# A helical minibinder against a DUF503 protein

## The starting design

The target was a DUF503 domain-containing protein from a Bacillota bacterium. All structures here were computed rather than measured, as was every judgment of whether binding rose, fell or held.

Target sequence: MVVGTLRVTLSLDGAQSLKEKRRIVQSLVQRLHNEFPVSVSEVDDHEVWTRATLGVAYVSNDGRHADRVLAQVVRYLEREREAYVVDYEVEIR

Starting binder: SEEEARQRELRELRGELREVRERRESVLGDVPELKAELAAAEASGDEEETERVRRRLRRAQHQAETAEKLAKRKARLIESVEAQ

A model of the two together, with the target as the first chain:
Amino acid sequence: MVVGTLRVTLSLDGAQSLKEKRRIVQSLVQRLHNEFPVSVSEVDDHEVWTRATLGVAYVSNDGRHADRVLAQVVRYLEREREAYVVDYEVEIR
Amino acid sequence: SEEEARQRELRELRGELREVRERRESVLGDVPELKAELAAAEASGDEEETERVRRRLRRAQHQAETAEKLAKRKARLIESVEAQ
Repeated sequence: MVVGTLRVTLSLDGAQSLKEKRRIVQSLVQRLHNEFPVSVSEVDDHEVWTRATLGVAYVSNDGRHADRVLAQVVRYLEREREAYVVDYEVEIR
Repeated sequence: SEEEARQRELRELRGELREVRERRESVLGDVPELKAELAAAEASGDEEETERVRRRLRRAQHQAETAEKLAKRKARLIESVEAQ
């Protein structure tokens, strides 16, 4: 059993309030849950409206498959218009 | 068959790698124009326009950096699958 984790930092280019950021982040989290077999949560920067940090976890029997799934999550996030990926870290354990 | 599944995975991974590399090149192609726009905005003294163009440039640079990281990881995965 392997666990893949992804920590992704997003910049929210157009957000002008915490309320607007939270709407954007909540939408992203819900869409990620719908599109991928992953667990997703905002894990840092809760009180900063210009940045969001998401944590993603995936359980698999195969580390290469876990890596691929998490890379697909990053690619999906890069299509987002209301936020963009600044950095990410993937760990397979 | 297992070999057929492996070859399908390789084709998918190689296609994905190509797409990421093309995206990186497209984003990098925008950078010289964005740098010129930034310089012009700075020279004009329009702080709001300067910050708007600076944000666009930072976004492009981060998108290119992210695509490069993703391409490197995908290339390593392809090598691993090929070595089986």

The 84-residue binder laid two helices against the target. The first met a target helix, with binder L13 against R68 and binder E19 and R23 forming salt bridges to R75 and E78, respectively. The second followed the target's strand around Y84 to V90 and crossed the same helix, ending beside R64.

## Positions along both helices

In round 1, the R23N/R59W/T66H/S80W variant was predicted to associate less readily than the starting design, and it had no reliable pose. Binder R23 had paired with target E78, R59 had hydrogen-bonded to target E80's backbone, T66 had rested on target E78, V85 and Y88, and S80 had grazed target R64. Lost polar contacts or added bulk could be responsible.

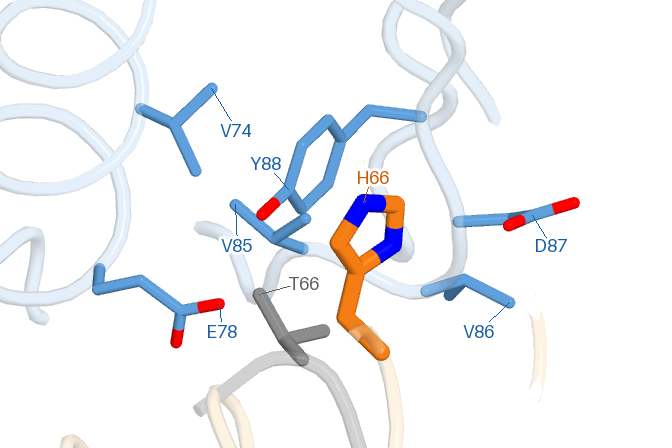
T66H near target E78, V85 and Y88, with the old side chain gray, the new one orange and target residues blue. The close-ups each come from a single predicted structure, whose polar contacts are dashed; some don't hold up in repeat predictions, and the text doesn't count them.

Round 2's A43G amounted to a neutral mutation for predicted binding. Neither residue made lasting target contact at this first-helix position, and the helix apparently tolerated the more flexible glycine.

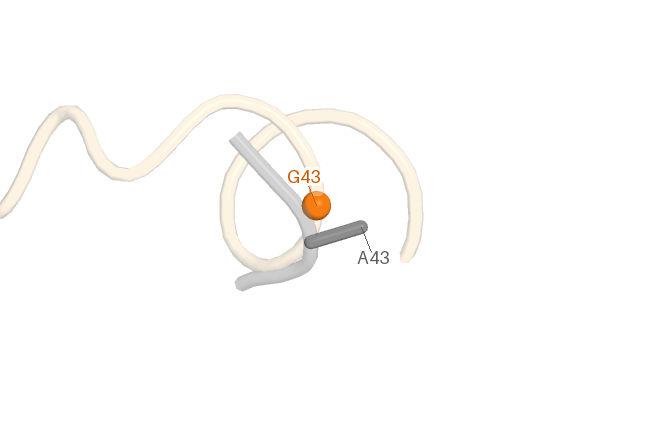
A43G, with the old binder laid onto the new pose and no target residue close enough to draw.

The E19M variant of round 3 was a weaker predicted binder, with no dependable placement on the target. Uncharged methionine cannot replace the glutamate's salt bridge to target R75, suggesting that this pairing helped hold the first helix. The starting design stayed in place.

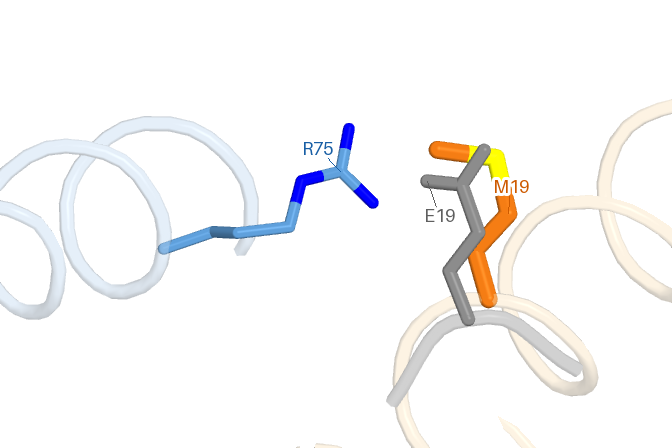
E19M beside target R75.

## The C-terminus and the second helix

With Q84D in round 4, predicted binding went up sharply. The binder's terminal glutamine had hydrogen-bonded to and lain against target R64; aspartate formed a salt bridge instead, probably a better match for that positive charge. Binder V20 also settled against target R75 and S80 gained a backbone hydrogen bond with target R64, although binder K74 came near the like-charged target R68. This became the best design so far.

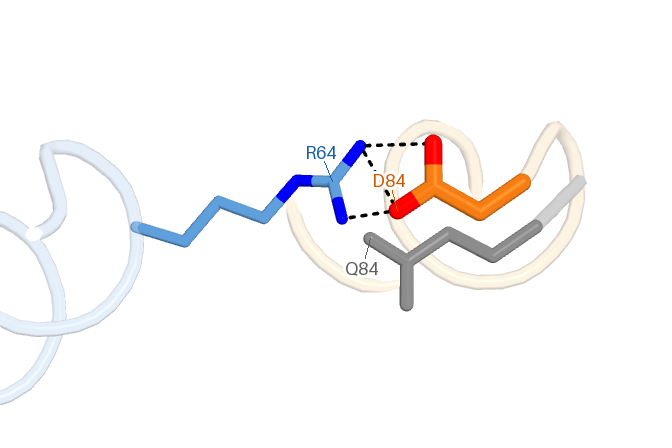
Q84D beside target R64.

Introducing K69E in round 5 greatly decreased predicted affinity and left the pose uncertain. The binder's lysine had paired with target D87, packed against Y88 and hydrogen-bonded to its backbone. Glutamate would likely repel D87, and its side chain could not donate that hydrogen bond.

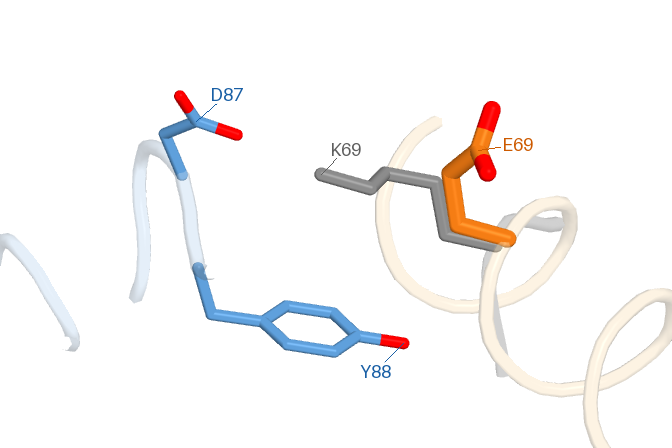
K69E laid onto the earlier design's pose, near target D87 and Y88.

In round 6, the A67N variant was predicted to associate far more readily than the best design so far. Alanine had made no stable contact, whereas asparagine reached target E78, lying against it and forming a hydrogen bond. Binder R23 also paired with E78, despite approaching target R79. Better polar support around E78 plausibly explained the gain, and A67N was carried forward.

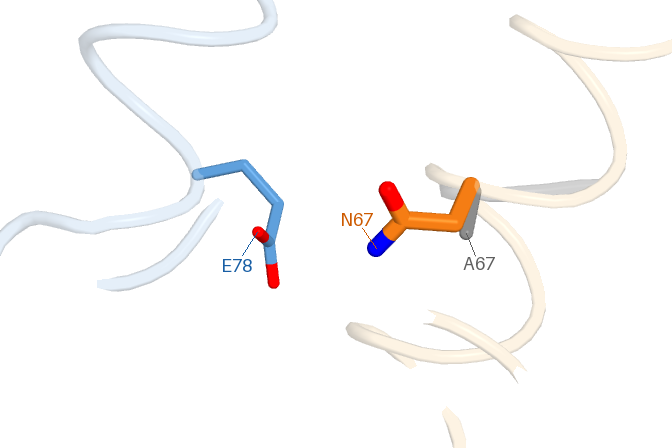
A67N beside target E78.

## The arginine-rich helix and the neighboring strand

Round 7's L13F/E16D/V20I/S80E was an upgrade to predicted binding and became the best design so far. Binder E16 had only brushed target Q72 and R75, while D16 formed salt bridges to R68 and R75. Binder position 13 shifted its packing from target R68 to R64, and I20 kept the valine's contact with target R75.

Binder E80 lost the serine's hydrogen bonding to target R64, and L77 also left that arginine, but binder E9 gained a salt bridge to it while nearing target D62. Better charge pairing seemed a likely benefit, though no mutation was isolated.

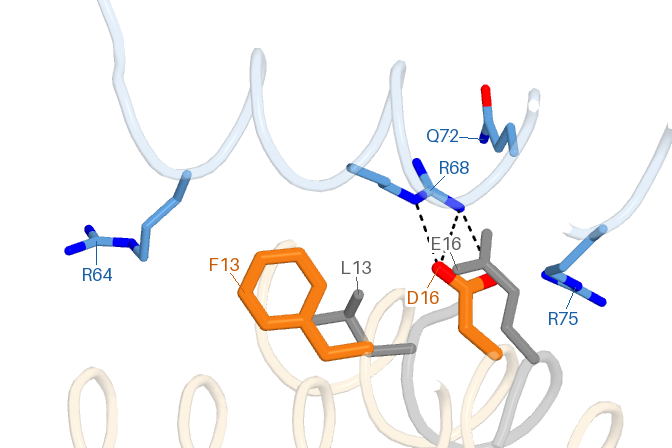
E16D and L13F among target R64, R68, Q72 and R75.

The T66I variant of round 8 was much the same in predicted binding and was not kept. Threonine had touched target E78 and V85; isoleucine lay against V85, D87 and Y88, while binder Q63 lost its hydrogen bond to target E78's backbone. Extra strand packing may have balanced that loss.

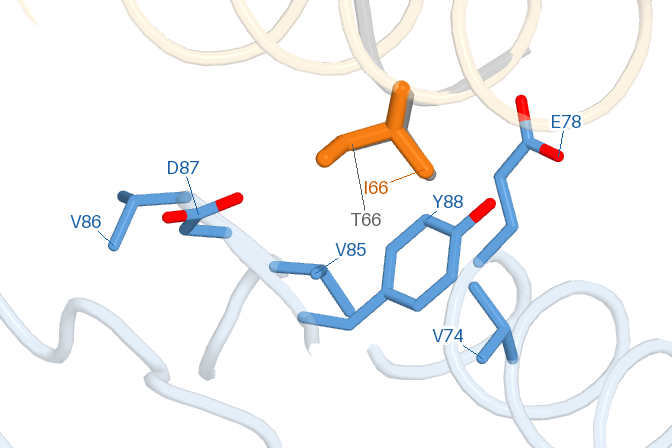
T66I among target E78, V85, D87 and Y88.

With E9Y/R23D/R58L/R59M in round 9, predicted binding went down. Binder Y9 hydrogen-bonded to target D62 but gave up the salt bridge to R64. Binder D23 paired with target R75 instead of E78, and binder D16 lost its own bridge to R75. Binder L58 abandoned target D13, while M59 kept packing on target Y84 without the arginine's hydrogen bonds to the backbone of target E80, R81 and A83. The new contacts apparently did not repay these losses.

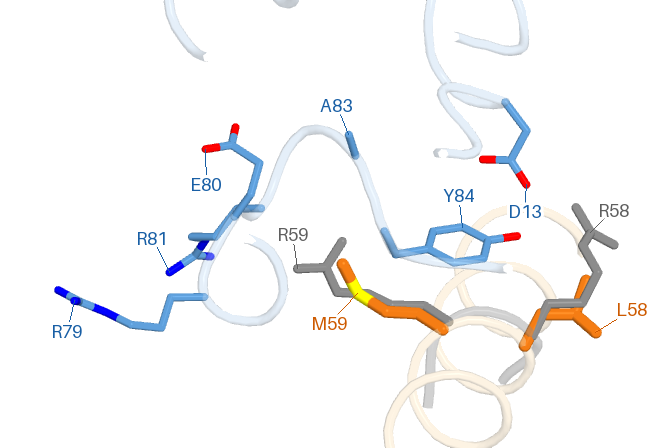
R59M and R58L near target D13, E80, R81, A83 and Y84.

Introducing E19K in round 10 cut predicted affinity severely, and no trustworthy pose emerged. A positive side chain replaced the partner of target R75. Together with E19M, this suggested that removing the negative charge was costly and reversing it could add repulsion.

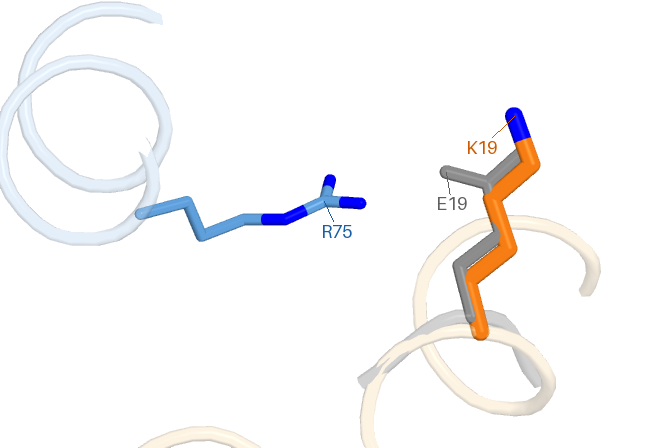
E19K laid onto the earlier design's pose, beside target R75.

In round 11, the E12R/E19D/R58I/R59Q variant was predicted to associate far less readily, with no settled pose. The mutations reversed the charge facing target R68, shortened the acid facing R75, removed the partner of D13 and replaced the arginine that held the target's E80–A83 backbone. Whether aspartate alone would serve at binder position 19 remained unknown.

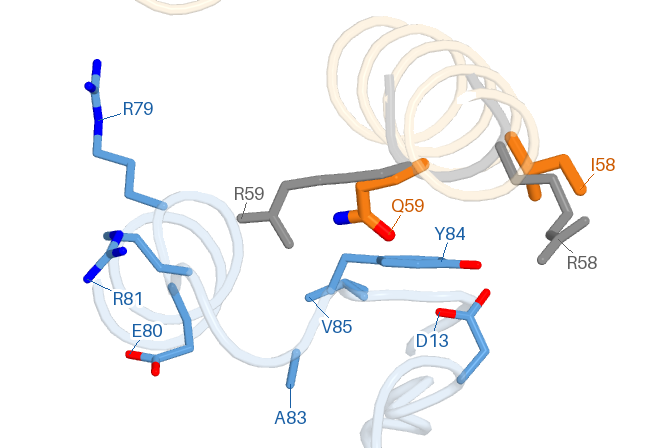
R59Q and R58I laid onto the earlier design's pose, near target D13, E80, R81 and Y84.

## The middle of the second helix

Round 12's E68L counted as neutral for predicted binding and was not adopted. Neither side chain engaged the target consistently, so the added hydrophobic surface presumably had nothing to bury against.

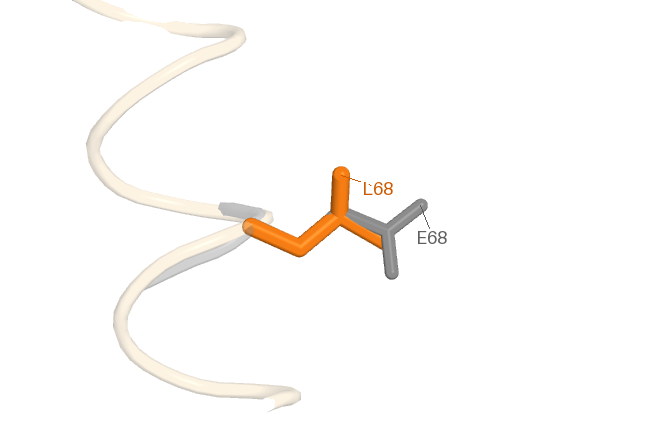
E68L, with no target residue close enough to draw.

The E9L/Q63N/L70E/R73Y variant of round 13 was a much weaker predicted binder and could not be placed reliably. Binder E9 and R73 had formed salt bridges to target R64 and D67, respectively, and Q63 had reached target E78's backbone. Binder L70 had nestled against target A71, V74 and Y88, a largely nonpolar patch where glutamate would probably be costly to bury.

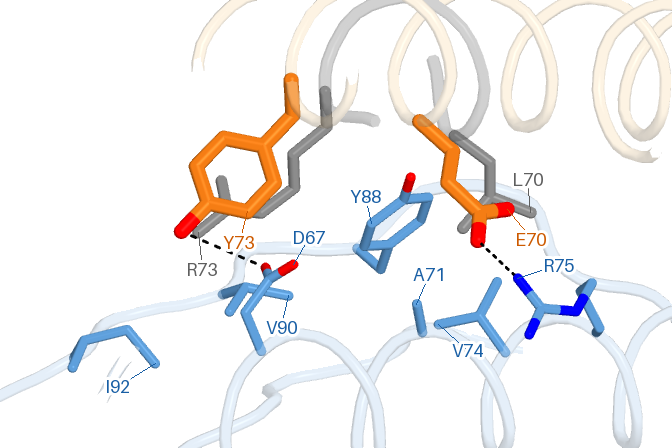
L70E and R73Y near target D67, A71, V74, Y88 and V90.

With F13Q/Q63N/L70E/L77P in round 14, predicted binding fell steeply and the pose was again unresolved. Binder F13 had lain against target R64 and L77 against target D67, and proline could have disturbed the second helix. Q63N and L70E recurred from the previous round, which made them suspects without separating their effects.

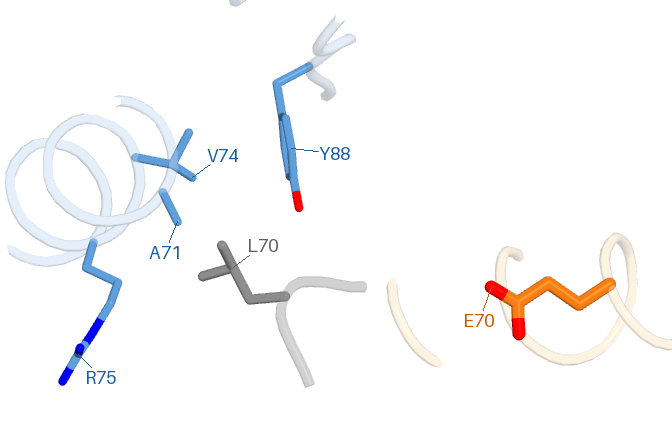
L70E laid onto the earlier design's pose, near target A71, V74, R75 and Y88.

Introducing E65R in round 15 left predicted affinity essentially unchanged, and it was not retained. Neither residue had a regular target partner, which probably explained why this charge reversal was tolerated.

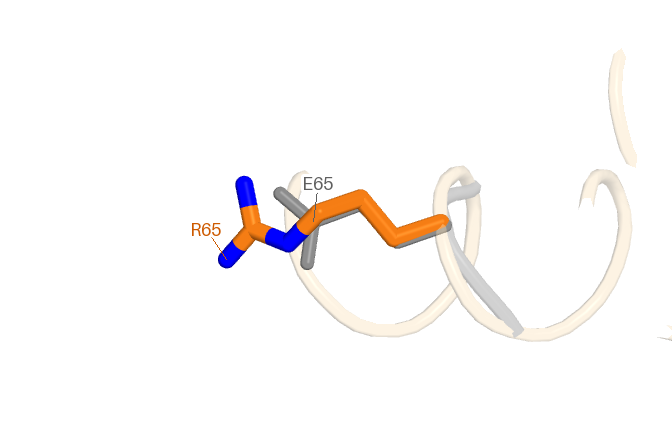
E65R, with no target residue close enough to draw.

## Around the target's R64 and R68

In round 16, the E9G/D16N/R55K/L77M variant was predicted to associate much less readily and lacked a credible pose. Binder R55 and L77 had packed against target D13 and D67, respectively, and their replacements were conservative. Losing the acids that paired with target R64, R68 and R75 seemed the likelier cause.

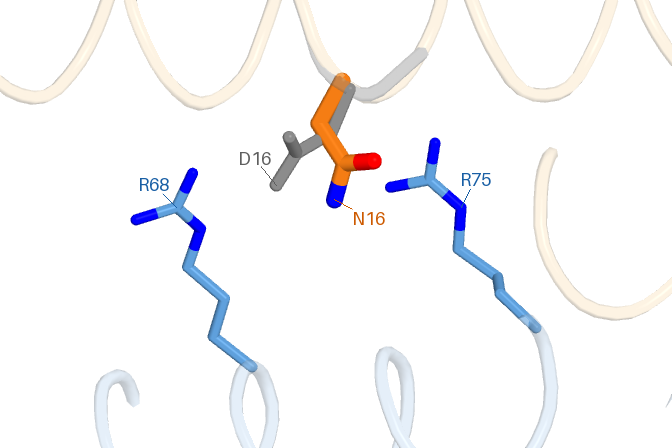
D16N laid onto the earlier design's pose, near target R68 and R75.

Round 17's F13P/R58K/K74E/L77M came out about neutral for predicted binding and was not kept. Binder E74 turned a like-charge encounter with target R68 into a salt bridge, and M77 extended its packing from target D67 to R64 and R68. Binder P13 touched target R68 rather than R64, K58 lost the bridge to target D13, and binder E9 and E12 lost some packing. Gains and losses may have canceled, though the contacts did not explain how the first helix tolerated proline.

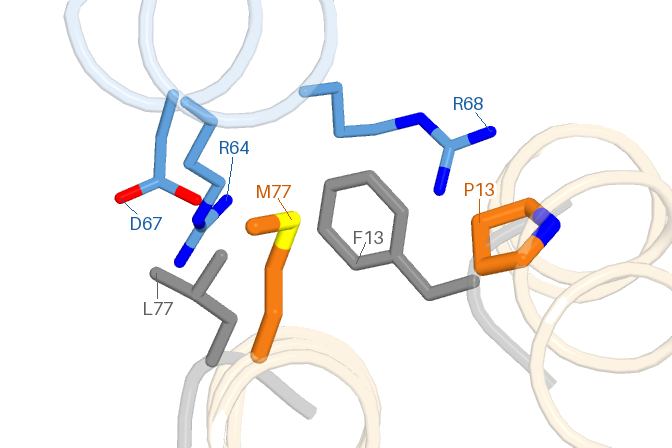
L77M and F13P near target R64, D67 and R68.

## What the target wants

The overall best was the round 7 design, carrying L13F/E16D/V20I/A67N/S80E/Q84D. It had a confidently modelled interface and far better predicted binding than the start.

Final binder: SEEEARQRELREFRGDLREIRERRESVLGDVPELKAELAAAEASGDEEETERVRRRLRRAQHQAETNEKLAKRKARLIEEVEAD

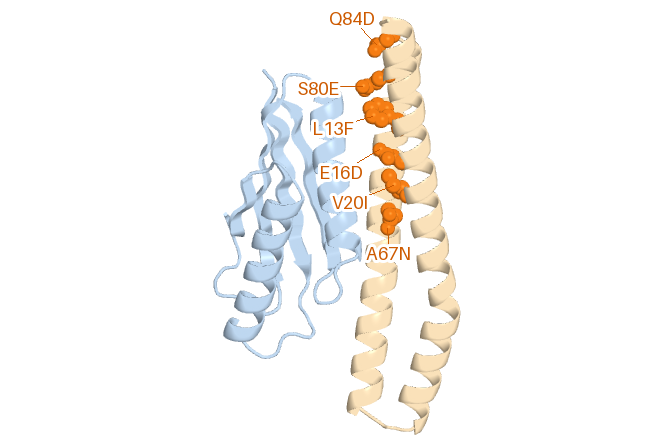
The final complex, target pale blue and binder pale orange, with side chains that differ from the start as orange spheres.

The predictions favored acidic side chains facing the target's R64, R68 and R75. The clearest evidence came from binder E19 and D84, with support from combined mutations involving E9, E12 and D16. Along the target's strand, they favored a positive residue at binder position 69, opposite D87, and near target E78 a hydrogen-bonding asparagine at binder position 67.

On less direct evidence, they favored keeping binder L70 hydrophobic, Q63 within reach of target E78's backbone, and arginines at binder positions 23, 58, 59 and 73 for the target's acids and exposed backbone. Binder position 66 accepted threonine or isoleucine, and positions 43, 65 and 68 tolerated the substitutions tried. The changes to avoid were neutralizing or reversing binder E19, reversing K69 and, probably, putting a charge against the target's A71, V74 and Y88 patch.